The surface that this minibinder covers on a creatininase family protein from Amycolatopsis alkalitolerans is a largely hydrophobic patch formed by a helix and the neighboring β-strands. The 64-residue binder lays its second helix across the patch and pairs its own strand with one of the target's. All structures and binding effects described here are computed predictions, not measurements.

Target sequence: MLALSFAEVAERLGERDQDTVLVALGSTEKHGAHIPLGTDSYVTMEVVKRAAKAADVLYSPLVPFGYSPHHMGRHLEGAGTITLRAETYRRVMSDIAHSLIFHGFKRIIFVSHHGSNTKPICSGAPSGGACCISRCSWRSSA

Starting binder: SDEYLKELKEQAKYYEEKIEEVKDKDPSLARFYKIVLLAIKTIYKFVEEYGDGEFNLHIFYFNN

Predicted complex (target, then binder):
Amino acid sequence: MLALSFAEVAERLGERDQDTVLVALGSTEKHGAHIPLGTDSYVTMEVVKRAAKAADVLYSPLVPFGYSPHHMGRHLEGAGTITLRAETYRRVMSDIAHSLIFHGFKRIIFVSHHGSNTKPICSGAPSGGACCISRCSWRSSA
Amino acid sequence: SDEYLKELKEQAKYYEEKIEEVKDKDPSLARFYKIVLLAIKTIYKFVEEYGDGEFNLHIFYFNN
């Protein structure tokens, strides 16, 4: 989406059955000493780009911050880790979803690379029929 | 891991079956399931090629 104007996005939304968007959820978090802080972000964005191309759907800009409290560590042990509180992350996800819905997207697929983001994402689901799938599994509407 | 790849194959099969169930009754829903299926297949290929990683899909669906 970042390479598109508002008019180009509106044109895509006007096409038949083009109301789905992929949202790339990354993080900025400590891994091993030789692994970049943005590793999950880069991997997620690449998967989302490939999936969006295969499915002929739009994808969002990367969300580069997540819920990463376990990666903070003691002073300097997690240097460069950026975490949002779970409540804050939930509200960020809710605001992203509501923004996309307002303009006509009806189905939003959040794609995250494993881990601690799952609970805040599921808790932030907008009312009206959200379905939360963990590890690509389907959950019933119950 | 091999367990995760098995799970991805099972999920792909589930969505293939869902597409067949609804394609004549609700083509819009069938197209949505196809998008999910293609995302699962993309993840499968990525994990197979690079050997590791687990991804979560969280679907928000709005009836209006």

At the start, binder positions 54, 56, 58, 60 and 62 form backbone hydrogen bonds with target H114, S112, F110, I108 and K106, respectively. Each mutant of the binder is compared with the reference, the best design so far, which is initially the starting sequence.

The first mutant changes F to W at position 32 in the second helix and F to Y at position 55 in the strand, and it comes out behind in the prediction. Binder W32 keeps target R107 and I109 but loses T20, while binder Y55 retains the contacts with target V43, V47 and H113. The binder shifts, suggesting that at least one enlarged ring fits poorly.

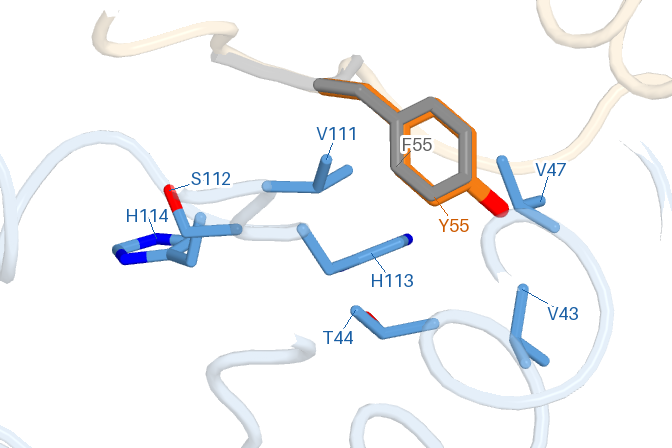
F to Y at position 55 near target V43, V47 and H113, with the old side chain gray, the new one orange and target residues blue. These views use one predicted model apiece and draw its polar contacts as dashes; the description keeps to bonds found in a majority of the models.

Changing L to M at helix position 38 and I to L at strand position 59 is expected to make little difference. The methionine reaches target A54 as well as A55, and the leucine trades target I133 for I109 and C132. Both sites stay hydrophobic, which may explain the tie, and the reference stands.

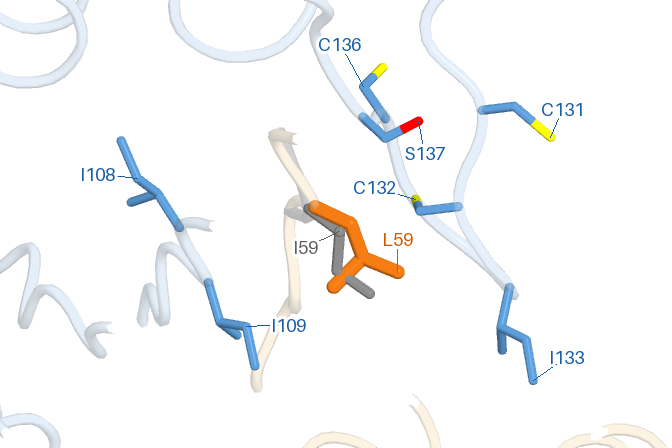
I to L at position 59, with target I109, C132 and I133.

The next mutant combines Y to E at position 15, H to W at position 58, F to W at position 62 and N to K at position 63. It comes out level in the prediction and is not kept. Binder E15, in the first helix, forms a salt bridge with target R135. Binder W58 extends beyond target T118 and I121 to residues including L25 and C122, and W62 in the binder's loop reaches target W138 to S140, which the new lysine only grazes. Lost contacts with target R50 and H114 may offset these gains.

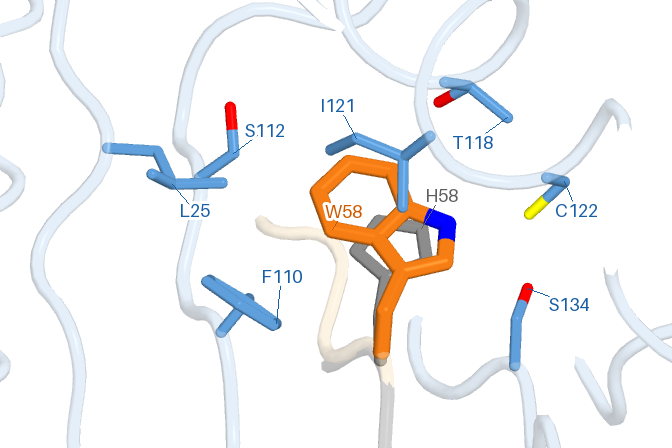
H to W at position 58, with target L25, F110, T118, I121 and C122.

In the strand, L to A at position 57 together with F to E at position 60 is expected to hurt. The leucine lay against target I109 and V111, and the phenylalanine against target F110 and I121. Neither the short alanine nor the charged glutamate replaces that packing, and the strand slips out of register, pairing position 60 with target F110 instead of I108.

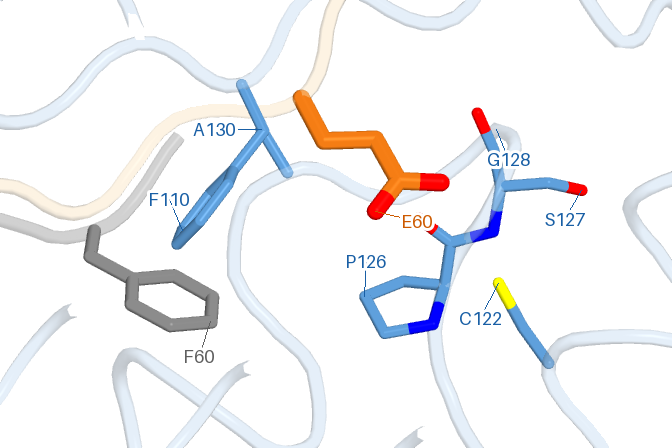
F to E at position 60 near target F110, C122 and P126, with the old binder laid onto the new pose.

A mutant with I to F at helix position 43 and F to T at position 60 also falls behind in the prediction. Where the isoleucine only brushed target V47, the new ring meets target V43, V47 and H113. However, the small, polar threonine pairs with target F110 instead of I108, and the displaced binder loses packing against target D17, T20 and A51.

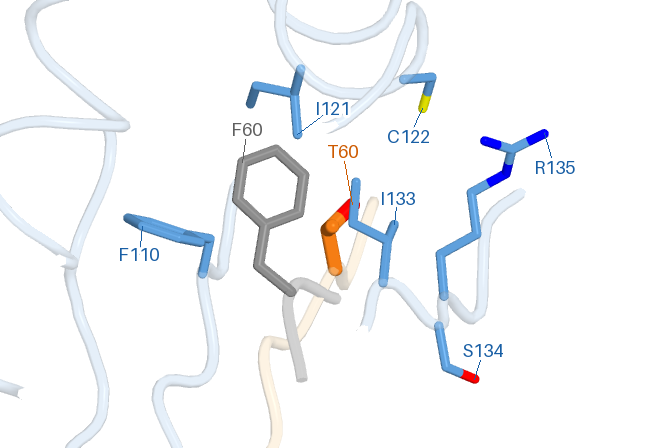
F to T at position 60 near target F110, I121 and C122, with the old binder laid onto the new pose.

Pairing Y to E at position 4 with F to V at position 60 is expected to hurt. Position 4, in the first helix, has no lasting target contact in either form. The valine keeps the backbone bond to target I108 and the contact with F110, but exchanges I121 for W138 as the binder shifts. The contacts do not reveal which change is responsible.

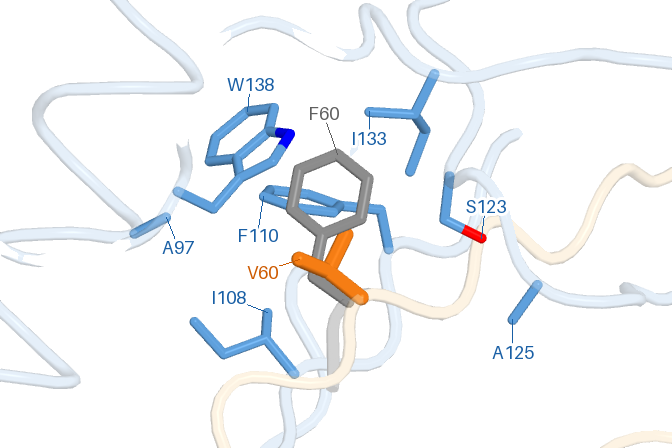
F to V at position 60, with target I108, F110 and W138.

With L to A at position 29 and V to E at position 36, the prediction puts the mutant far behind. These helix residues only lightly touched target R107 and I109, respectively, yet the binder can no longer be placed reliably. A charge beside the target's nonpolar I109, or a less stable binder fold, could be the cause.

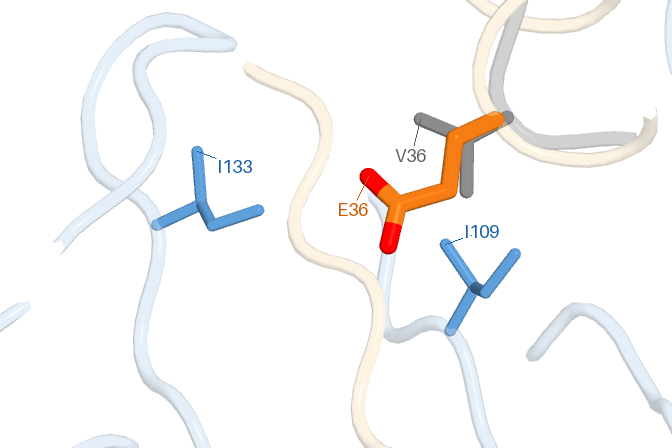
V to E at position 36 near target I109 and I133, with the mutant laid onto the reference pose.

Changing H to Y at position 58 and I to L at position 59 is expected to help, and this mutant becomes the reference. The tyrosine keeps the histidine's contacts with target T118 and I121, adds packing against F110 and forms a hydrogen bond to T118. The leucine moves from target I133 to I109, and binder S28 gains a hydrogen bond to target R107. A ring bearing a hydroxyl plausibly suits this partly polar site, but neither change is tested alone.

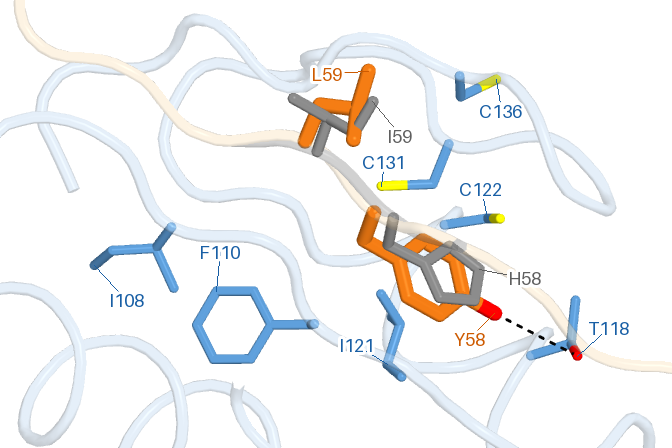
H to Y at position 58 and I to L at position 59, with target F110, T118 and I121.

S to E at helix position 28 with E to H at strand position 54 leaves the prediction about the same, so the reference stays. Binder E28 gives up the serine's hydrogen bond to target R107 and sits near the like charge of target D19. Binder H54 leaves target H114 for A142. These apparent losses do not explain the even result.

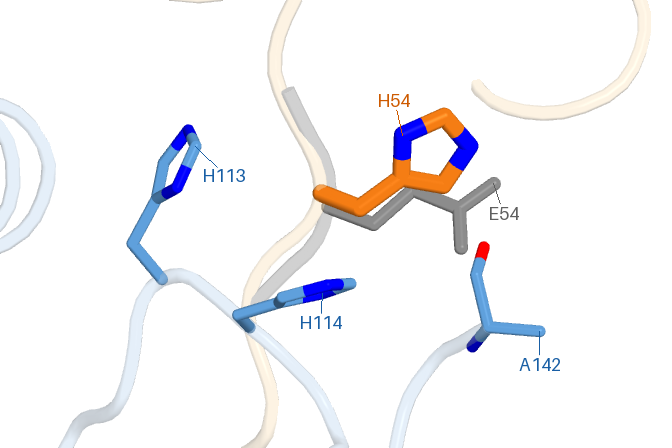
E to H at position 54, with target H113, H114 and A142.

Another mutant carries L to Y at position 38, E to Y at position 54, N to Y at position 56 and F to D at position 60, and it is expected to hurt greatly. The strand loses its backbone bonds to target H114, S112 and I108, and the binder moves. Aspartate is probably a poor substitute for a ring that rested on the target's nonpolar I101, I108 and F110, although the bulky tyrosines may share the blame.

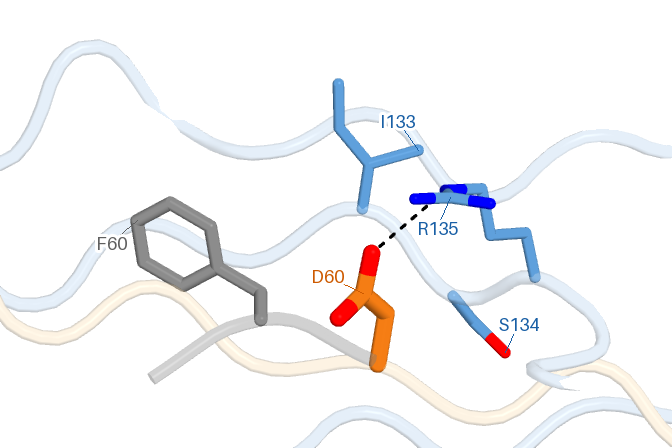
F to D at position 60 near target I133, S134 and R135, with the old binder laid onto the new pose.

S to E at position 28 and E to H at position 54 now return alongside F to I at position 60 and F to Q at position 62. The mutant comes out ahead in the prediction, and all four changes carry forward. This time binder E28 forms a salt bridge with target R107, while binder H54 only skims target S112 and H113. The isoleucine holds the backbone bond to target I108 and touches F110 and W138, whereas the glutamine lets go of target I101 and K106. Since the first two changes were neutral as a pair, the gain appears to need one or both of the others. Isoleucine, hydrophobic and well suited to strands, is a plausible contributor.

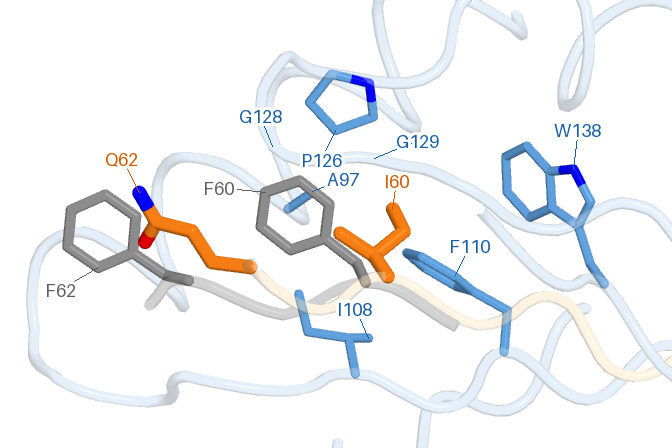
F to I at position 60 and F to Q at position 62, with target I108, F110 and W138.

The combination of I to T at position 43 and L to A at position 59 lands far behind in the prediction. No dependable binding arrangement emerges. In the reference, binder L59 rests on target I109 and binder I43 just reaches target V47, so stripping hydrophobic bulk from both may undermine the interface or the binder's own core.

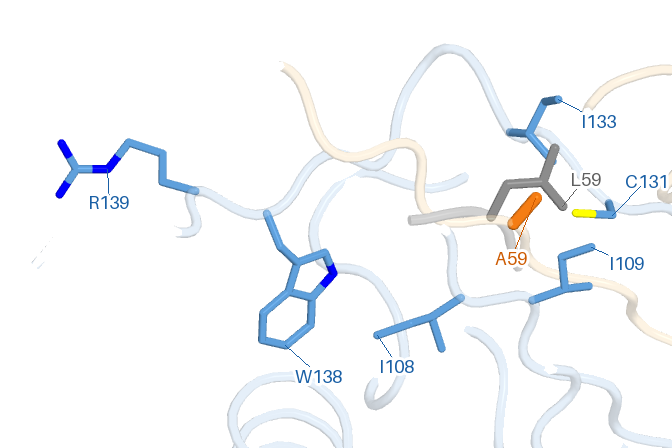
L to A at position 59, with target I108, I109 and C131.

In the second helix, Y to F at position 33 with F to V at position 46 is expected to help, and both enter the reference. Position 33 has no stable target contact before or after. The valine keeps target V47 and exchanges V43 for R50. Binder T42 and I43 now also settle against target V47, although binder I35 loses target V57. A smaller side chain may let the helices sit closer, but an indirect effect of position 33 remains possible.

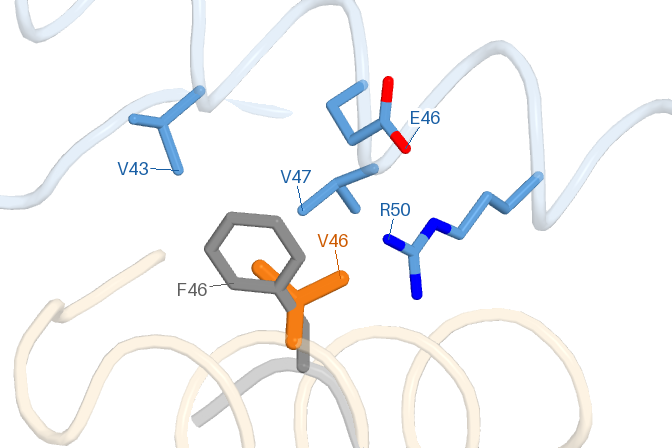
F to V at position 46, with target V43, E46, V47 and R50.

Changing H to E at position 54 and Y to A at position 58 produces a predicted tie, and neither is kept. The glutamate preserves the backbone bond to target H114. The alanine loses target I121, C122 and the hydrogen bond to T118, yet still pairs with and touches F110. Backbone pairing may therefore matter more at position 58 than side-chain size, though a new contact between binder Y50 and target E46 could be compensating.

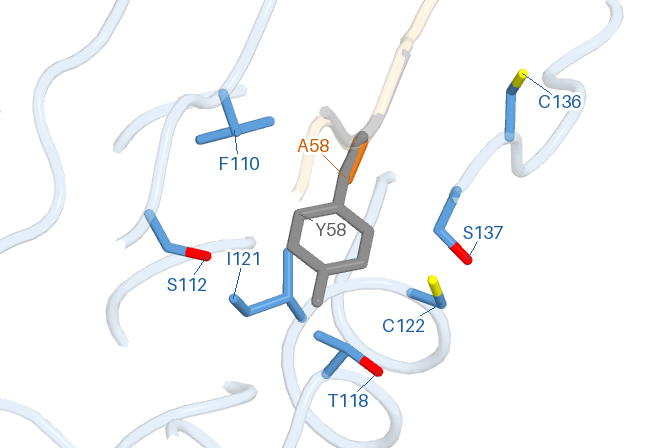
Y to A at position 58, with target F110, T118, I121 and C122.

E to D at helix position 49 with F to T at position 55 is expected to hurt badly. The shorter aspartate loses the salt bridge to target R50. The threonine still touches target V47 and forms a hydrogen bond to H113, but no longer covers V43 and T44 as the ring did. The binder shifts, and its E28 parts from target R107. Shorter reach at either position could account for the decline.

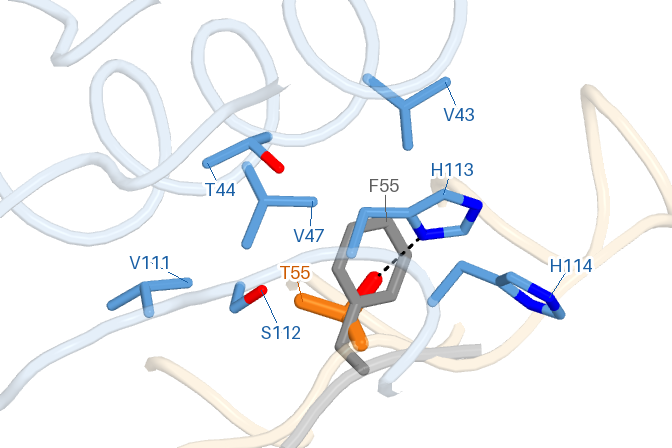
F to T at position 55, with target V43, T44, V47 and H113.

A mutant combining R to L at position 31, L to Y at position 38, I to M at position 40 and L to F at position 57 comes out far behind in the prediction. The leucine cannot keep the arginine's salt bridge with target D17. The tyrosine adds target A54, but positions 40 and 57 both leave target W138, and binder F32 and I35 lift off target T20. The larger rings may crowd the interface, though their effect cannot be separated from the lost charge.

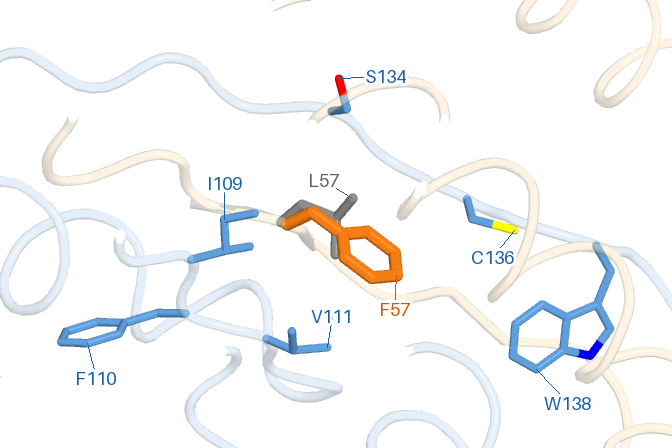
L to F at position 57, with target I109, V111, S134 and W138.

N to L at position 56 with I to V at position 60 is expected neither to help nor to hurt, leaving the reference in place. The leucine swaps hydrogen bonds to target H114 and T118 for packing against T118 and W138. The valine loses target P126 but keeps I108 and F110. Both positions retain their backbone pairing, so valine, earlier part of a losing mutant, appears tolerable in this setting.

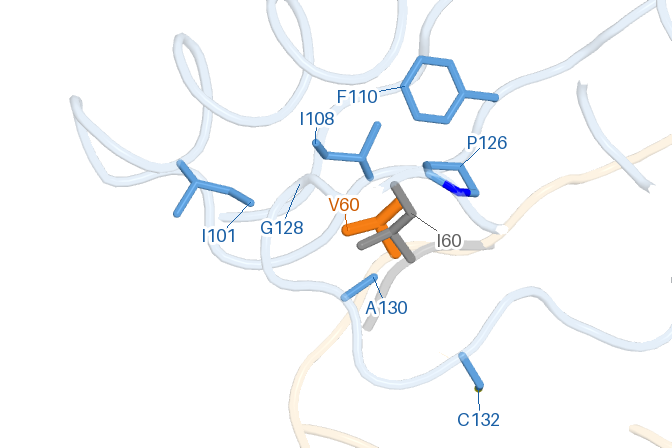
I to V at position 60, with target I108, F110 and P126.

The best design overall is the reference formed when positions 33 and 46 changed. It differs from the starting binder by E28, F33, V46, H54, Y58, L59, I60 and Q62, and it comes out far ahead of the start in the prediction, with a confidently modelled interface.

Final binder: SDEYLKELKEQAKYYEEKIEEVKDKDPELARFFKIVLLAIKTIYKVVEEYGDGHFNLYLIYQNN

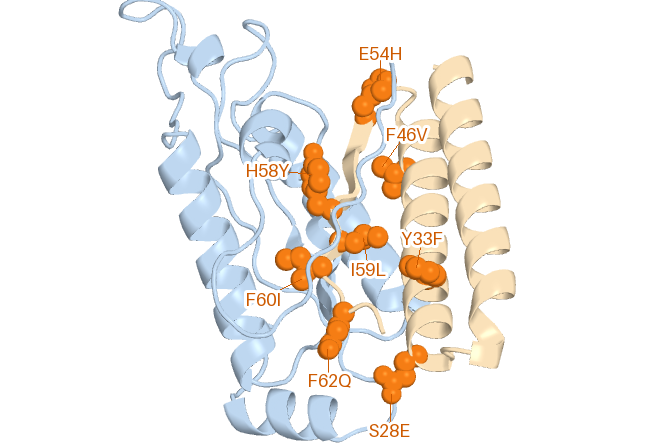
The final complex, with the target pale blue, the binder pale orange and the side chains that differ from the start as orange spheres.

Against this target, the predictions favor a binder strand held in register with target I108 to H114 and backed by hydrophobic side chains. The favored binder has a phenylalanine at position 55 over target V43, V47 and H113, leucines at positions 57 and 59 against target V111 and I109, and a nonpolar residue such as isoleucine at position 60 beside target I108 and F110. Binder positions 54, 56 and 58 supply backbone bonds and accept more varied side chains.

Along the binder's second helix, the predictions favor nonpolar residues at positions 32, 35, 36, 38 and 43, with a compact one at position 46. Around this patch, binder E28, R31 and E49 meet opposite charges on target R107, D17 and R50. Because the changes come in groups, the warnings are inferences: avoid polar or charged residues at binder positions 36 and 60, small replacements at 55, 57 and 59, and combinations that add bulky rings while giving up salt bridges or strand pairing.